Mutating an antibody Fv against Fe2+ transport system protein A

The target was Fe2+ transport system protein A from Bacillota, a small protein associated with ferrous iron uptake. The binding site lay mostly on its beta strands, with adjoining loops and part of a helix around the edge.

Target sequence: MSLFRAEPGNVRQVKNVSGSEKVKKFLFTLGCSEGEEITLVSVLAGNYIISLKDCRYAIDKNMAKAIELV

Starting Fv: VH: EVQLVQSGAEVKKPGESLKISCKGSGYSASDLIVGWVRQMPGKGLEWMGMIDLHTSVTRYSPSFQGQVTISADKSITTAYLQWSSLKASDTAMYYCARDDIQRGRFRMDPWGQGTLVTVSS VL: DIVMTQTPLSSPVTLGQPASISCRSSQSLVQPGYGNVLSWLQQRPGQPPRLLIYKASDRASGVPDRFSGSGAGTDFTLKISRVEAEDVGVYYCMQMRMYPDTFGGGTKVEIK

This is the structural model for those sequences.
Amino acid sequence: MSLFRAEPGNVRQVKNVSGSEKVKKFLFTLGCSEGEEITLVSVLAGNYIISLKDCRYAIDKNMAKAIELV
Amino acid sequence: EVQLVQSGAEVKKPGESLKISCKGSGYSASDLIVGWVRQMPGKGLEWMGMIDLHTSVTRYSPSFQGQVTISADKSITTAYLQWSSLKASDTAMYYCARDDIQRGRFRMDPWGQGTLVTVSS
Amino acid sequence: DIVMTQTPLSSPVTLGQPASISCRSSQSLVQPGYGNVLSWLQQRPGQPPRLLIYKASDRASGVPDRFSGSGAGTDFTLKISRVEAEDVGVYYCMQMRMYPDTFGGGTKVEIK
């Protein structure tokens, strides 16, 4: 299941990241890689607010779809 | 005109419960994230936590986890801050503010007018 | 937690003269793709906080151009080019980069 469809508020784990090489590289730069804990905090007007090690990030819908959860 | 309107000042005794409110006027609940901020007399600002009125997801500052309850009623676009048993040290001004994350702005705007809570014997 | 340190604690200023307030964070406030997640707030006596600057340098709607923000990473500055009587109050920096959100200790601007 991708982060795009995840229940907000739950701590999840990244299984892998899909999509273009540009998307993969960007998400890797955020520390969004296999095994990392991730939480979907809020969804507002196409913005997906995630928490990785308590750091807040805003990603778009396409990036949220690229994050596969365990 | 969009604004946050808070409930009126409260005078309470230690051990009493209290629930104060923050109503979003001119907002849809699906677009409102509310943060709560404490200001003790003569002191600075402290972030207490937030609630997304659309999803009901809450997040607390570790300093306030277990000390207060943040909740919402999205049918009336209102967030709440609640104590089960007040202490004298809870005497403070409490603000709500909109967590504005649209288009990567990451700011608190607007702010409510504040609710003064006084807890004394 | 990201610690926000403001200096000075108090800034008495002659009317019409500039004021400068420093804010340092214990960690970088850069959000990749978006910029620095740093705001400046003004709290006039007896008033709620008011947003002045967000993203380190962007003025909020209705904020006079005498207010400007600069800096990046961990070092930020709020400047008031010509202090007016209505600028009396306490100024806070705030980060929303990392949970929990945190504020600087405040800087009191007053007319001497």

Antibody residues carry H: or L: for the heavy or light chain, and target residues have no prefix. Numbering is sequential along each chain. All structures, and all verdicts on whether a mutation helped or hurt binding, were computed rather than measured. Each mutant was built on and compared with the current lead, initially the starting Fv.

The first mutant was H:Val57Gln + H:Phe106Asp. The CDR-H2 valine rested against Pro8 and Gly9, and the CDR-H3 phenylalanine against Ile49, Arg56 and Ala58. The pair was predicted to be severely damaging. No reliable complex emerged, so new contacts could not be read, but making two hydrophobic contact residues polar probably cost packing.

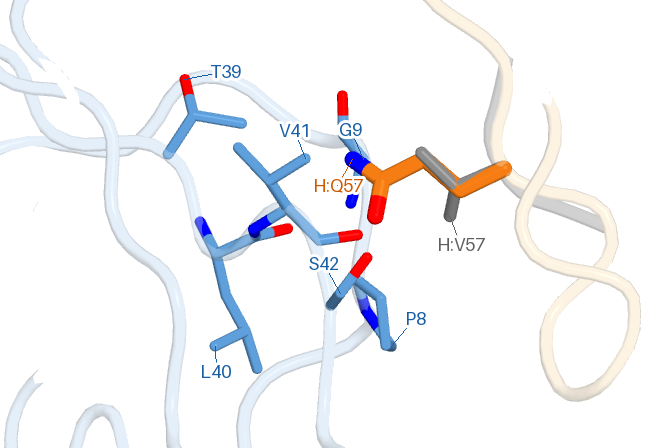
H:Val57Gln overlaid on the earlier pose near Pro8, Gly9 and Val41, with the old side chain gray, the new one orange and target residues blue. The close-ups each come from a single predicted structure, whose polar contacts are dashed; a bond that most other predictions lack is treated as absent in the text.

H:Asp52Ser + H:Gln102Thr changed a CDR-H2 aspartate hydrogen-bonded to Ser42 and a CDR-H3 glutamine touching Leu44. This was predicted to be advantageous and became the current lead. Both replacements kept those contacts. Nearby, H:His54 met Val43, and H:Thr55 packed against Ser42 and bonded to the Val41 backbone, although some CDR-H3 and CDR-L3 contacts lapsed. A small, neutral serine may have let CDR-H2 settle against the strand, but neither mutation was tested alone.

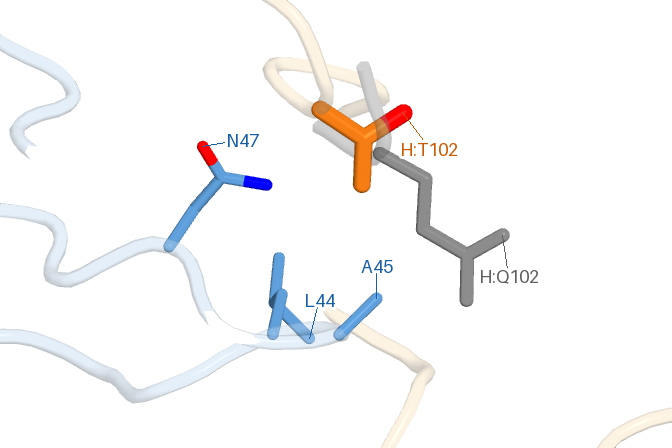
H:Gln102Thr beside Leu44, Ala45 and Asn47.

Next came H:Asp31Thr + H:Asp99Lys. In CDR-H1, H:Asp31 only grazed Leu44 and Ala45, while H:Asp99 in CDR-H3 formed a salt bridge with Arg56. The predicted effect was highly damaging, and the mutant could not be placed with confidence. Putting a positive charge where an acid had paired with Arg56 was the likelier cause.

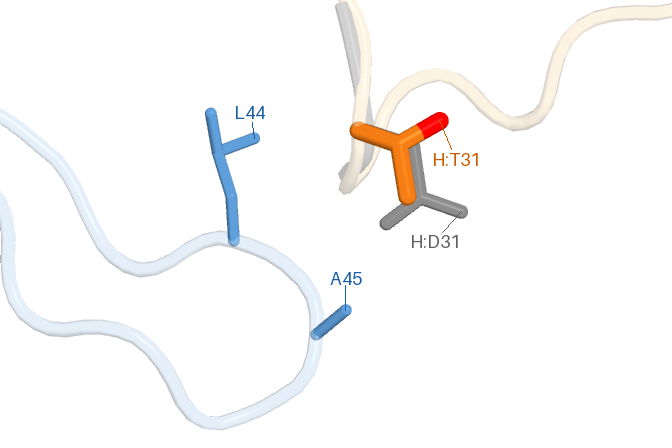
H:Asp31Thr overlaid on the earlier pose near Leu44 and Ala45.

L:Met96Thr + L:Tyr99His altered CDR-L3. The methionine lay against Arg56, while the tyrosine packed against Asp54 and Arg56, hydrogen-bonded to Arg56 and shared a backbone hydrogen bond with Asp54. The combination was predicted to be damaging. Histidine kept the hydrogen bonds, but threonine scarcely reached Arg56. The salt bridge from L:Asp101 to Arg56 and the bond from L:Arg97 to Tyr57 disappeared, suggesting that smaller side chains supported this region less well.

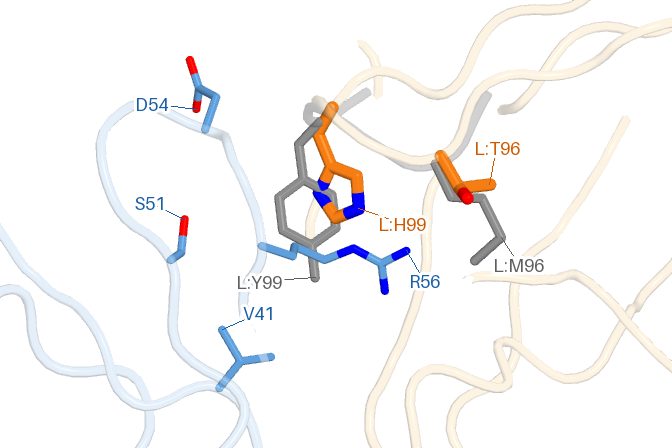
L:Met96Thr + L:Tyr99His with Val41, Ser51, Asp54 and Arg56.

H:Ile33Val + L:Tyr99Arg shortened a CDR-H1 residue lying against Ser42 and Leu44 and replaced the same tyrosine beside Asp54 and Arg56. It came out as strongly damaging in the prediction, with no trustworthy bound arrangement. Repulsion between the new arginine and Arg56 was plausible, as was poorer packing by valine.

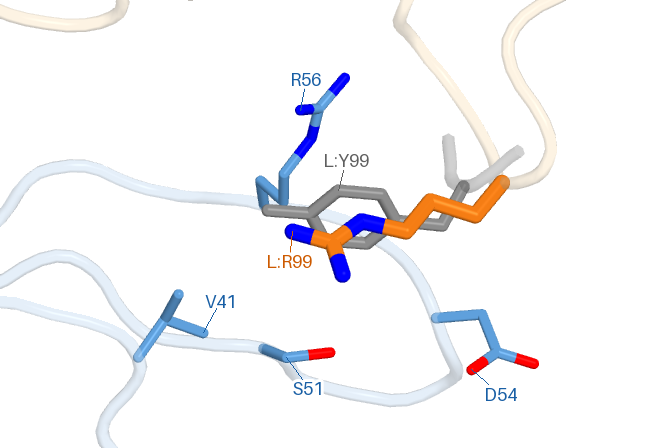
L:Tyr99Arg near Val41, Ser51, Asp54 and Arg56.

In H:Gly104Lys + L:Asp58Asn, the original residues, in CDR-H3 and CDR-L2 respectively, had no consistent contact with the target. The mutant was predicted to be advantageous and took over as the current lead. The new residues made no lasting contact either. However, H:Arg103 gained packing against Phe26, and L:Tyr34 against Tyr57 and Ala58, while some contacts with Leu44, Cys55 and Arg56 faded. An indirect effect on loop shape or charge was possible, but the contacts did not settle it.

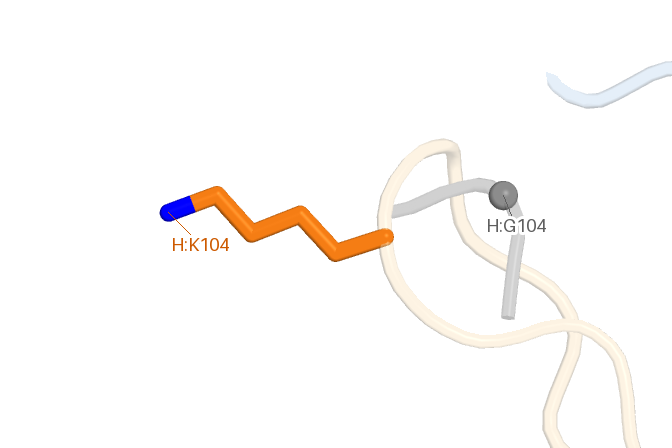
H:Gly104Lys, with the old binder overlaid on the new pose and no target residue close enough to draw.

L:Tyr34Ile + L:Tyr99Asn followed. In CDR-L1, L:Tyr34 touched Phe26, Tyr57 and Ala58 and bonded to the Ala58 backbone, while L:Tyr99 sat against Asp54 and Arg56. These mutations were predicted to be very damaging. Isoleucine merely brushed Ala58, and asparagine retained only the backbone bond to Asp54. New CDR-H3 contacts with Asn47 and Ala58 apparently could not make up for the broad aromatic surfaces.

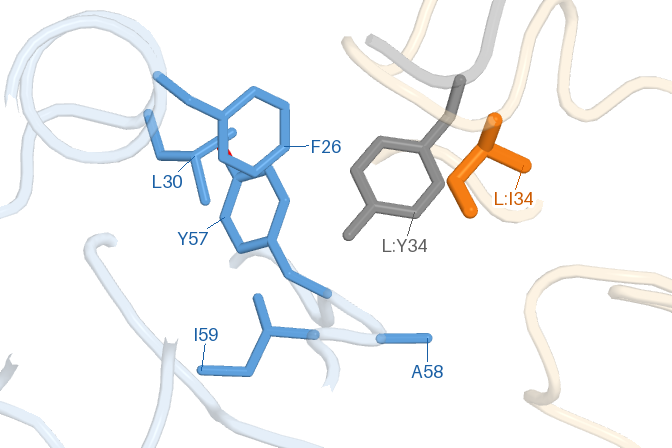
L:Tyr34Ile among Phe26, Leu30, Tyr57 and Ala58.

H:Arg103Pro + L:Gln31His replaced a CDR-H3 arginine resting on Phe26 and a CDR-L1 glutamine that bonded to the Arg56 backbone and touched Tyr57. The prediction was a severely damaging change. Histidine preserved the glutamine's contacts, proline met Ala58 instead of Phe26, and L:Pro32 reached Leu30. So little was lost that the contacts hardly explained the result, though proline may have constrained the loop unfavorably.

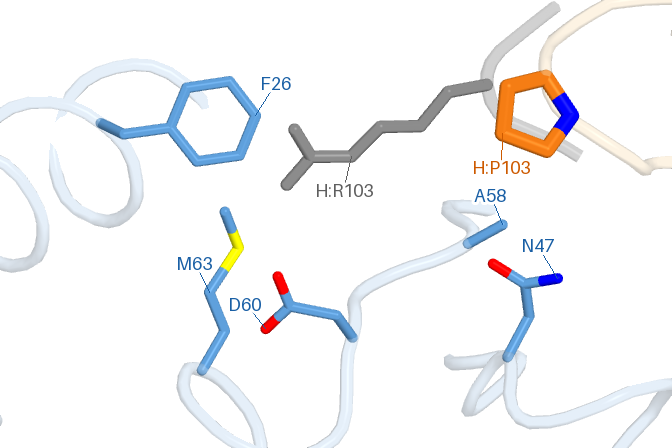
H:Arg103Pro with Phe26, Asn47 and Ala58.

H:Arg103Leu + L:Tyr99Ser varied the arginine at Phe26 together with the tyrosine at Asp54 and Arg56. It was predicted to be damaging. Leucine found no stable partner, serine kept just the backbone bond, and L:Asp101 lost its salt bridge to Arg56. The tyrosine ring may have helped hold Arg56 in position for that pairing.

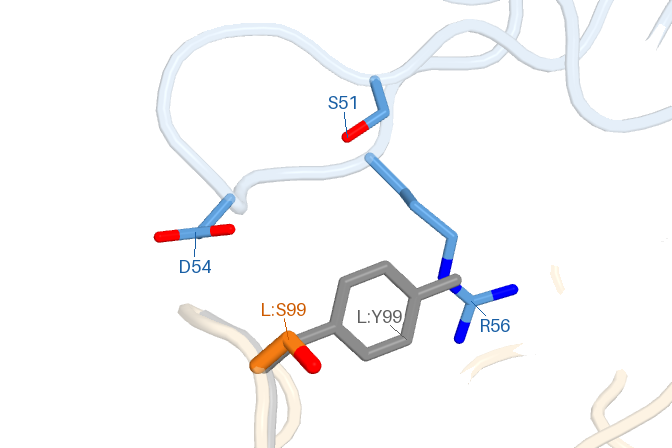
L:Tyr99Ser beside Ser51, Asp54 and Arg56.

H:Leu53Val + L:Met98Tyr involved a CDR-H2 leucine with no persistent target contact and a CDR-L3 methionine touching Asp54 and Cys55. Predicted to be advantageous, this mutant became the current lead. Valine remained uninvolved, and tyrosine lay against Cys55. Packing appeared between H:Asp31 and Leu44, H:Ile33 and Ile49, and L:Met96 and Arg56, while H:Ile33 left Ser42 and H:Arg103 left Phe26. The Fv may have seated better across the strands, though neither mutation could be credited separately.

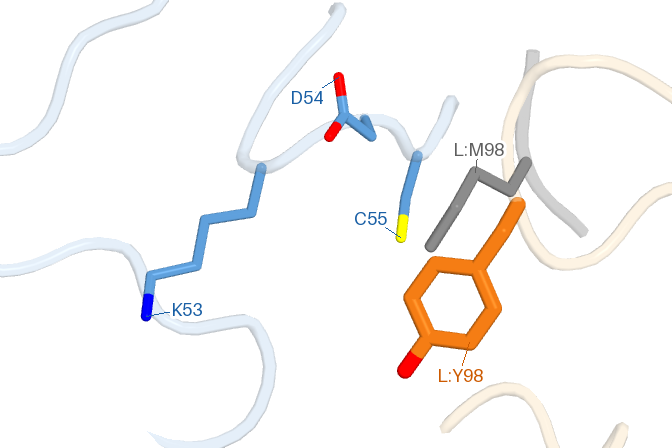
L:Met98Tyr next to Lys53, Asp54 and Cys55.

H:Arg103Val + L:Arg97Lys exchanged two arginines that by then made only glancing contacts, the first with Asn47 and the second, in CDR-L3, with Asp54, Cys55 and Tyr57. The exchange was predicted to be highly damaging. Yet valine touched Ala58 and bonded through its backbone to Asn47, and lysine touched Cys55 and paired backbones with Arg56. H:Thr55 lost its packing on Ser42, but the contacts offered no convincing explanation.

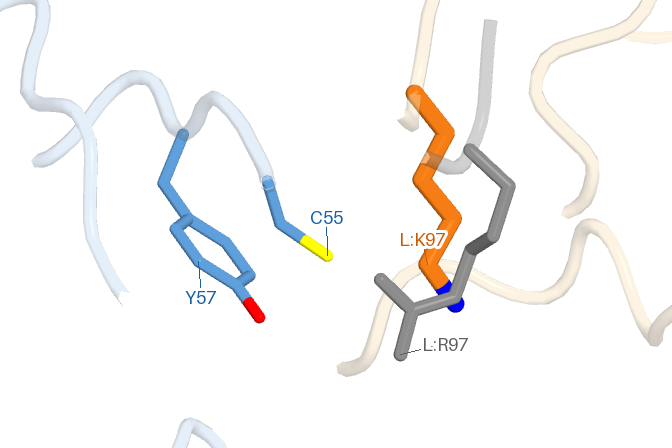
L:Arg97Lys near Cys55 and Tyr57.

Before H:Thr102Met + L:Tyr99Asn, the threonine just skimmed Asn47, and the tyrosine covered Asp54, Cys55 and Arg56. A strongly damaging effect was predicted. Methionine reached Leu44, but asparagine held only the backbone bond. In CDR-H2, H:Arg59 gave up Ser51 and Asp54 and sat near the like-charged Arg56. Removing the ring may have allowed that unfavorable approach.

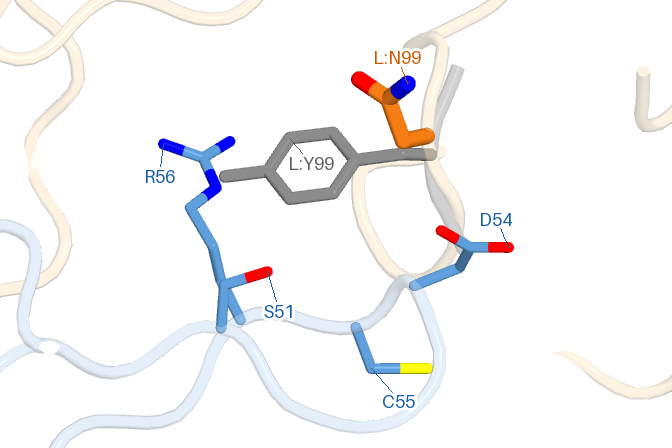
L:Tyr99Asn with Ser51, Asp54, Cys55 and Arg56.

H:Val57Ile + L:Pro32Ser changed the valine nestled against Pro8, Gly9 and Val41 and a CDR-L1 proline touching the helix at Thr29. This pair was predicted to be damaging. Isoleucine kept the same partners and serine hydrogen-bonded to Thr29, so no missing contact accounted for it. Crowding by isoleucine or loss of proline's rigidity might have contributed.

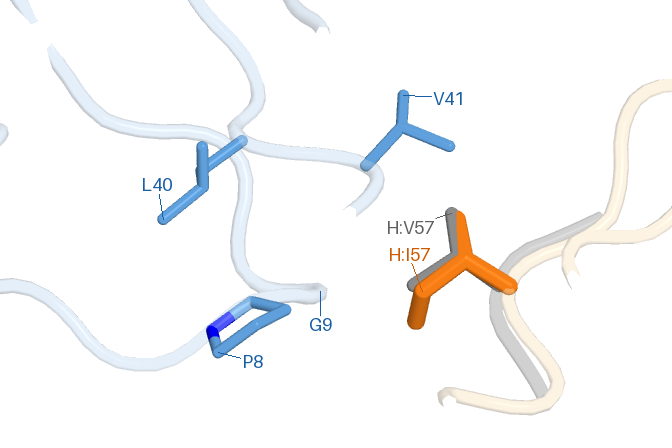
H:Val57Ile beside Pro8, Gly9, Leu40 and Val41.

With H:Arg59Lys + L:Tyr99Lys, the residues replaced were an arginine that hydrogen-bonded to Ser51 and salt-bridged Asp54, and the tyrosine spanning Asp54 to Arg56. The result was predicted to be severely damaging. H:Lys59 hardly reached Asp54, and L:Lys99 kept the backbone bond but brought positive charge close to Arg56. Lysine probably could not reproduce arginine's reach and bonding geometry at one position and added repulsion at the other.

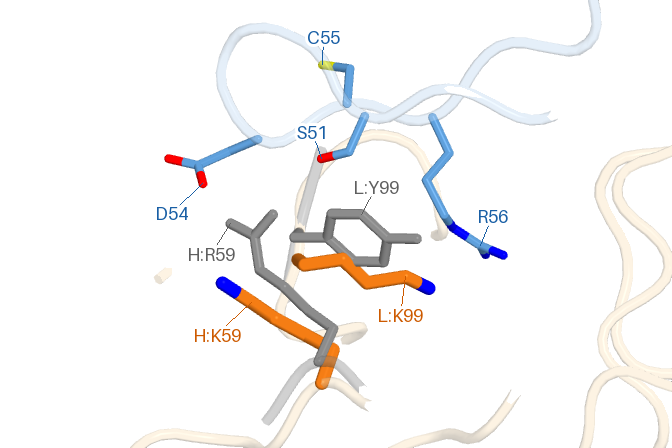
H:Arg59Lys + L:Tyr99Lys around Ser51, Asp54, Cys55 and Arg56.

L:Tyr98Met + L:Tyr99Asp replaced neighboring tyrosines, the first touching Cys55 and the second Asp54, Cys55 and Arg56. The prediction marked it as damaging. Methionine resumed its earlier contacts, and aspartate kept the backbone bond and formed a salt bridge with Arg56. However, H:Arg59 again approached Arg56, and L:Met96 lost its packing there. A complementary charge seemed insufficient to replace the rings.

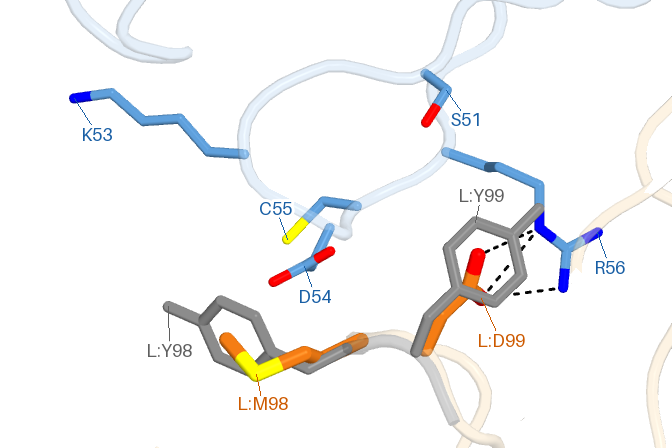
L:Tyr98Met + L:Tyr99Asp with Lys53, Asp54, Cys55 and Arg56.

H:Ile101Asn + L:Tyr99Gly changed a CDR-H3 isoleucine packed against Ile49 and Arg56, along with the tyrosine over Asp54 to Arg56. It was predicted to be very damaging. Asparagine made only faint contacts, and glycine offered just the backbone bond. The bond from H:Ser52 to Ser42 and the salt bridge from H:Arg59 to Asp54 also went. Stripping packing from around Arg56 probably loosened the wider interface.

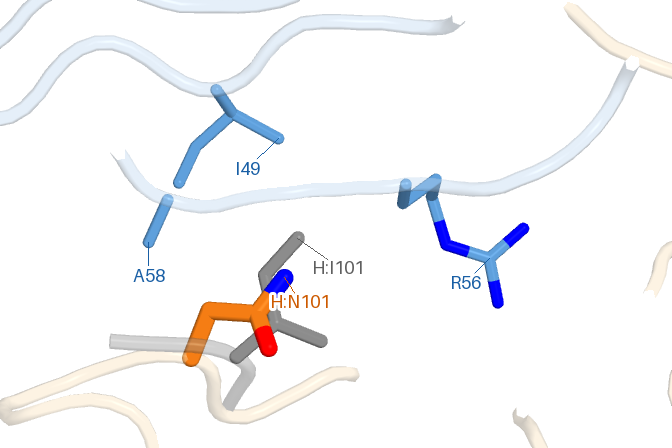
H:Ile101Asn near Ile49, Arg56 and Ala58.

H:Ser30Val + L:Arg97Ile altered a CDR-H1 serine at the fringe of Leu44 and the arginine lightly touching Asp54, Cys55 and Tyr57. The predicted outcome was strongly damaging. Valine remained peripheral, while isoleucine paired backbones with Arg56. H:Asp31 lost Leu44, H:Ile33 lost Ile49, and L:Gln31 lost its bond to the Arg56 backbone. The branched hydrophobic side chains may have disturbed their neighbors.

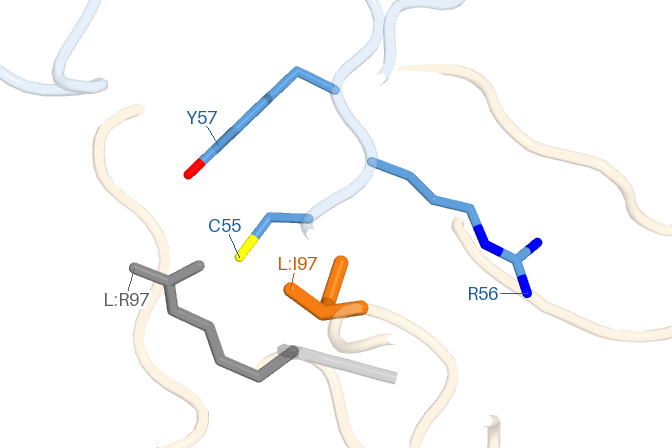
L:Arg97Ile beside Cys55, Arg56 and Tyr57.

The best design overall carried H:Asp52Ser + H:Leu53Val + H:Gln102Thr + H:Gly104Lys + L:Asp58Asn + L:Met98Tyr, a combination predicted to be highly advantageous relative to the starting Fv.

Final Fv: VH: EVQLVQSGAEVKKPGESLKISCKGSGYSASDLIVGWVRQMPGKGLEWMGMISVHTSVTRYSPSFQGQVTISADKSITTAYLQWSSLKASDTAMYYCARDDITRKRFRMDPWGQGTLVTVSS VL: DIVMTQTPLSSPVTLGQPASISCRSSQSLVQPGYGNVLSWLQQRPGQPPRLLIYKASNRASGVPDRFSGSGAGTDFTLKISRVEAEDVGVYYCMQMRYYPDTFGGGTKVEIK

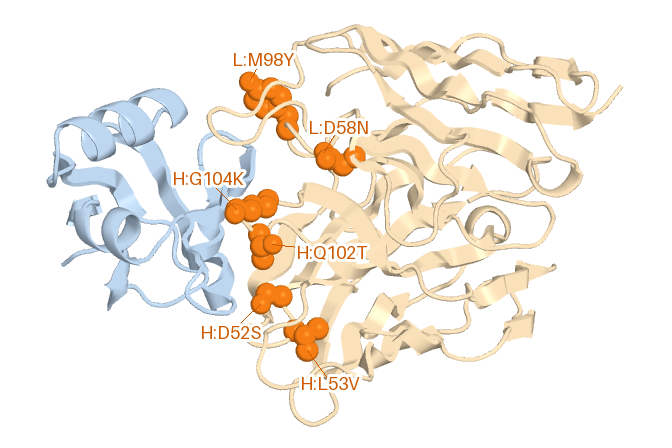
The whole final complex, with the target pale blue, the binder pale orange and side chains that differ from the start as orange spheres.

For this target, the predictions favored a binder that surrounded Arg56 with both negative charge and bulky packing. H:Asp99 and L:Asp101 supplied the salt bridges, while H:Ile101, H:Phe106, L:Met96 and L:Tyr99 supplied hydrophobic or aromatic surface. Every mutant replacing L:Tyr99 fared worse, even when the backbone bond to Asp54 survived. That pointed to the tyrosine side chain, although each also carried a second mutation.

Around that center, the predictions favored an arginine at H:59 for Ser51 and Asp54, small hydroxyl residues at H:52 and H:55 along Val41 and Ser42, isoleucine at H:33 for Leu44 and Ile49, and valine at H:57 against Pro8 and Gly9. On the light chain, the preferred design used L:Gln31 and L:Tyr34 to bond to the target backbone and pack against Tyr57, with L:Pro32 on Thr29 and L:Tyr98 on Cys55.

Within the limits of paired mutations, the predictions argued against adding positive charge near Arg56, trading large packing residues for small or polar ones, and assuming that lightly engaged residues such as H:Arg103 and L:Arg97 were free to change. They favored adjusting the loops around the Arg56 contacts while leaving that core intact.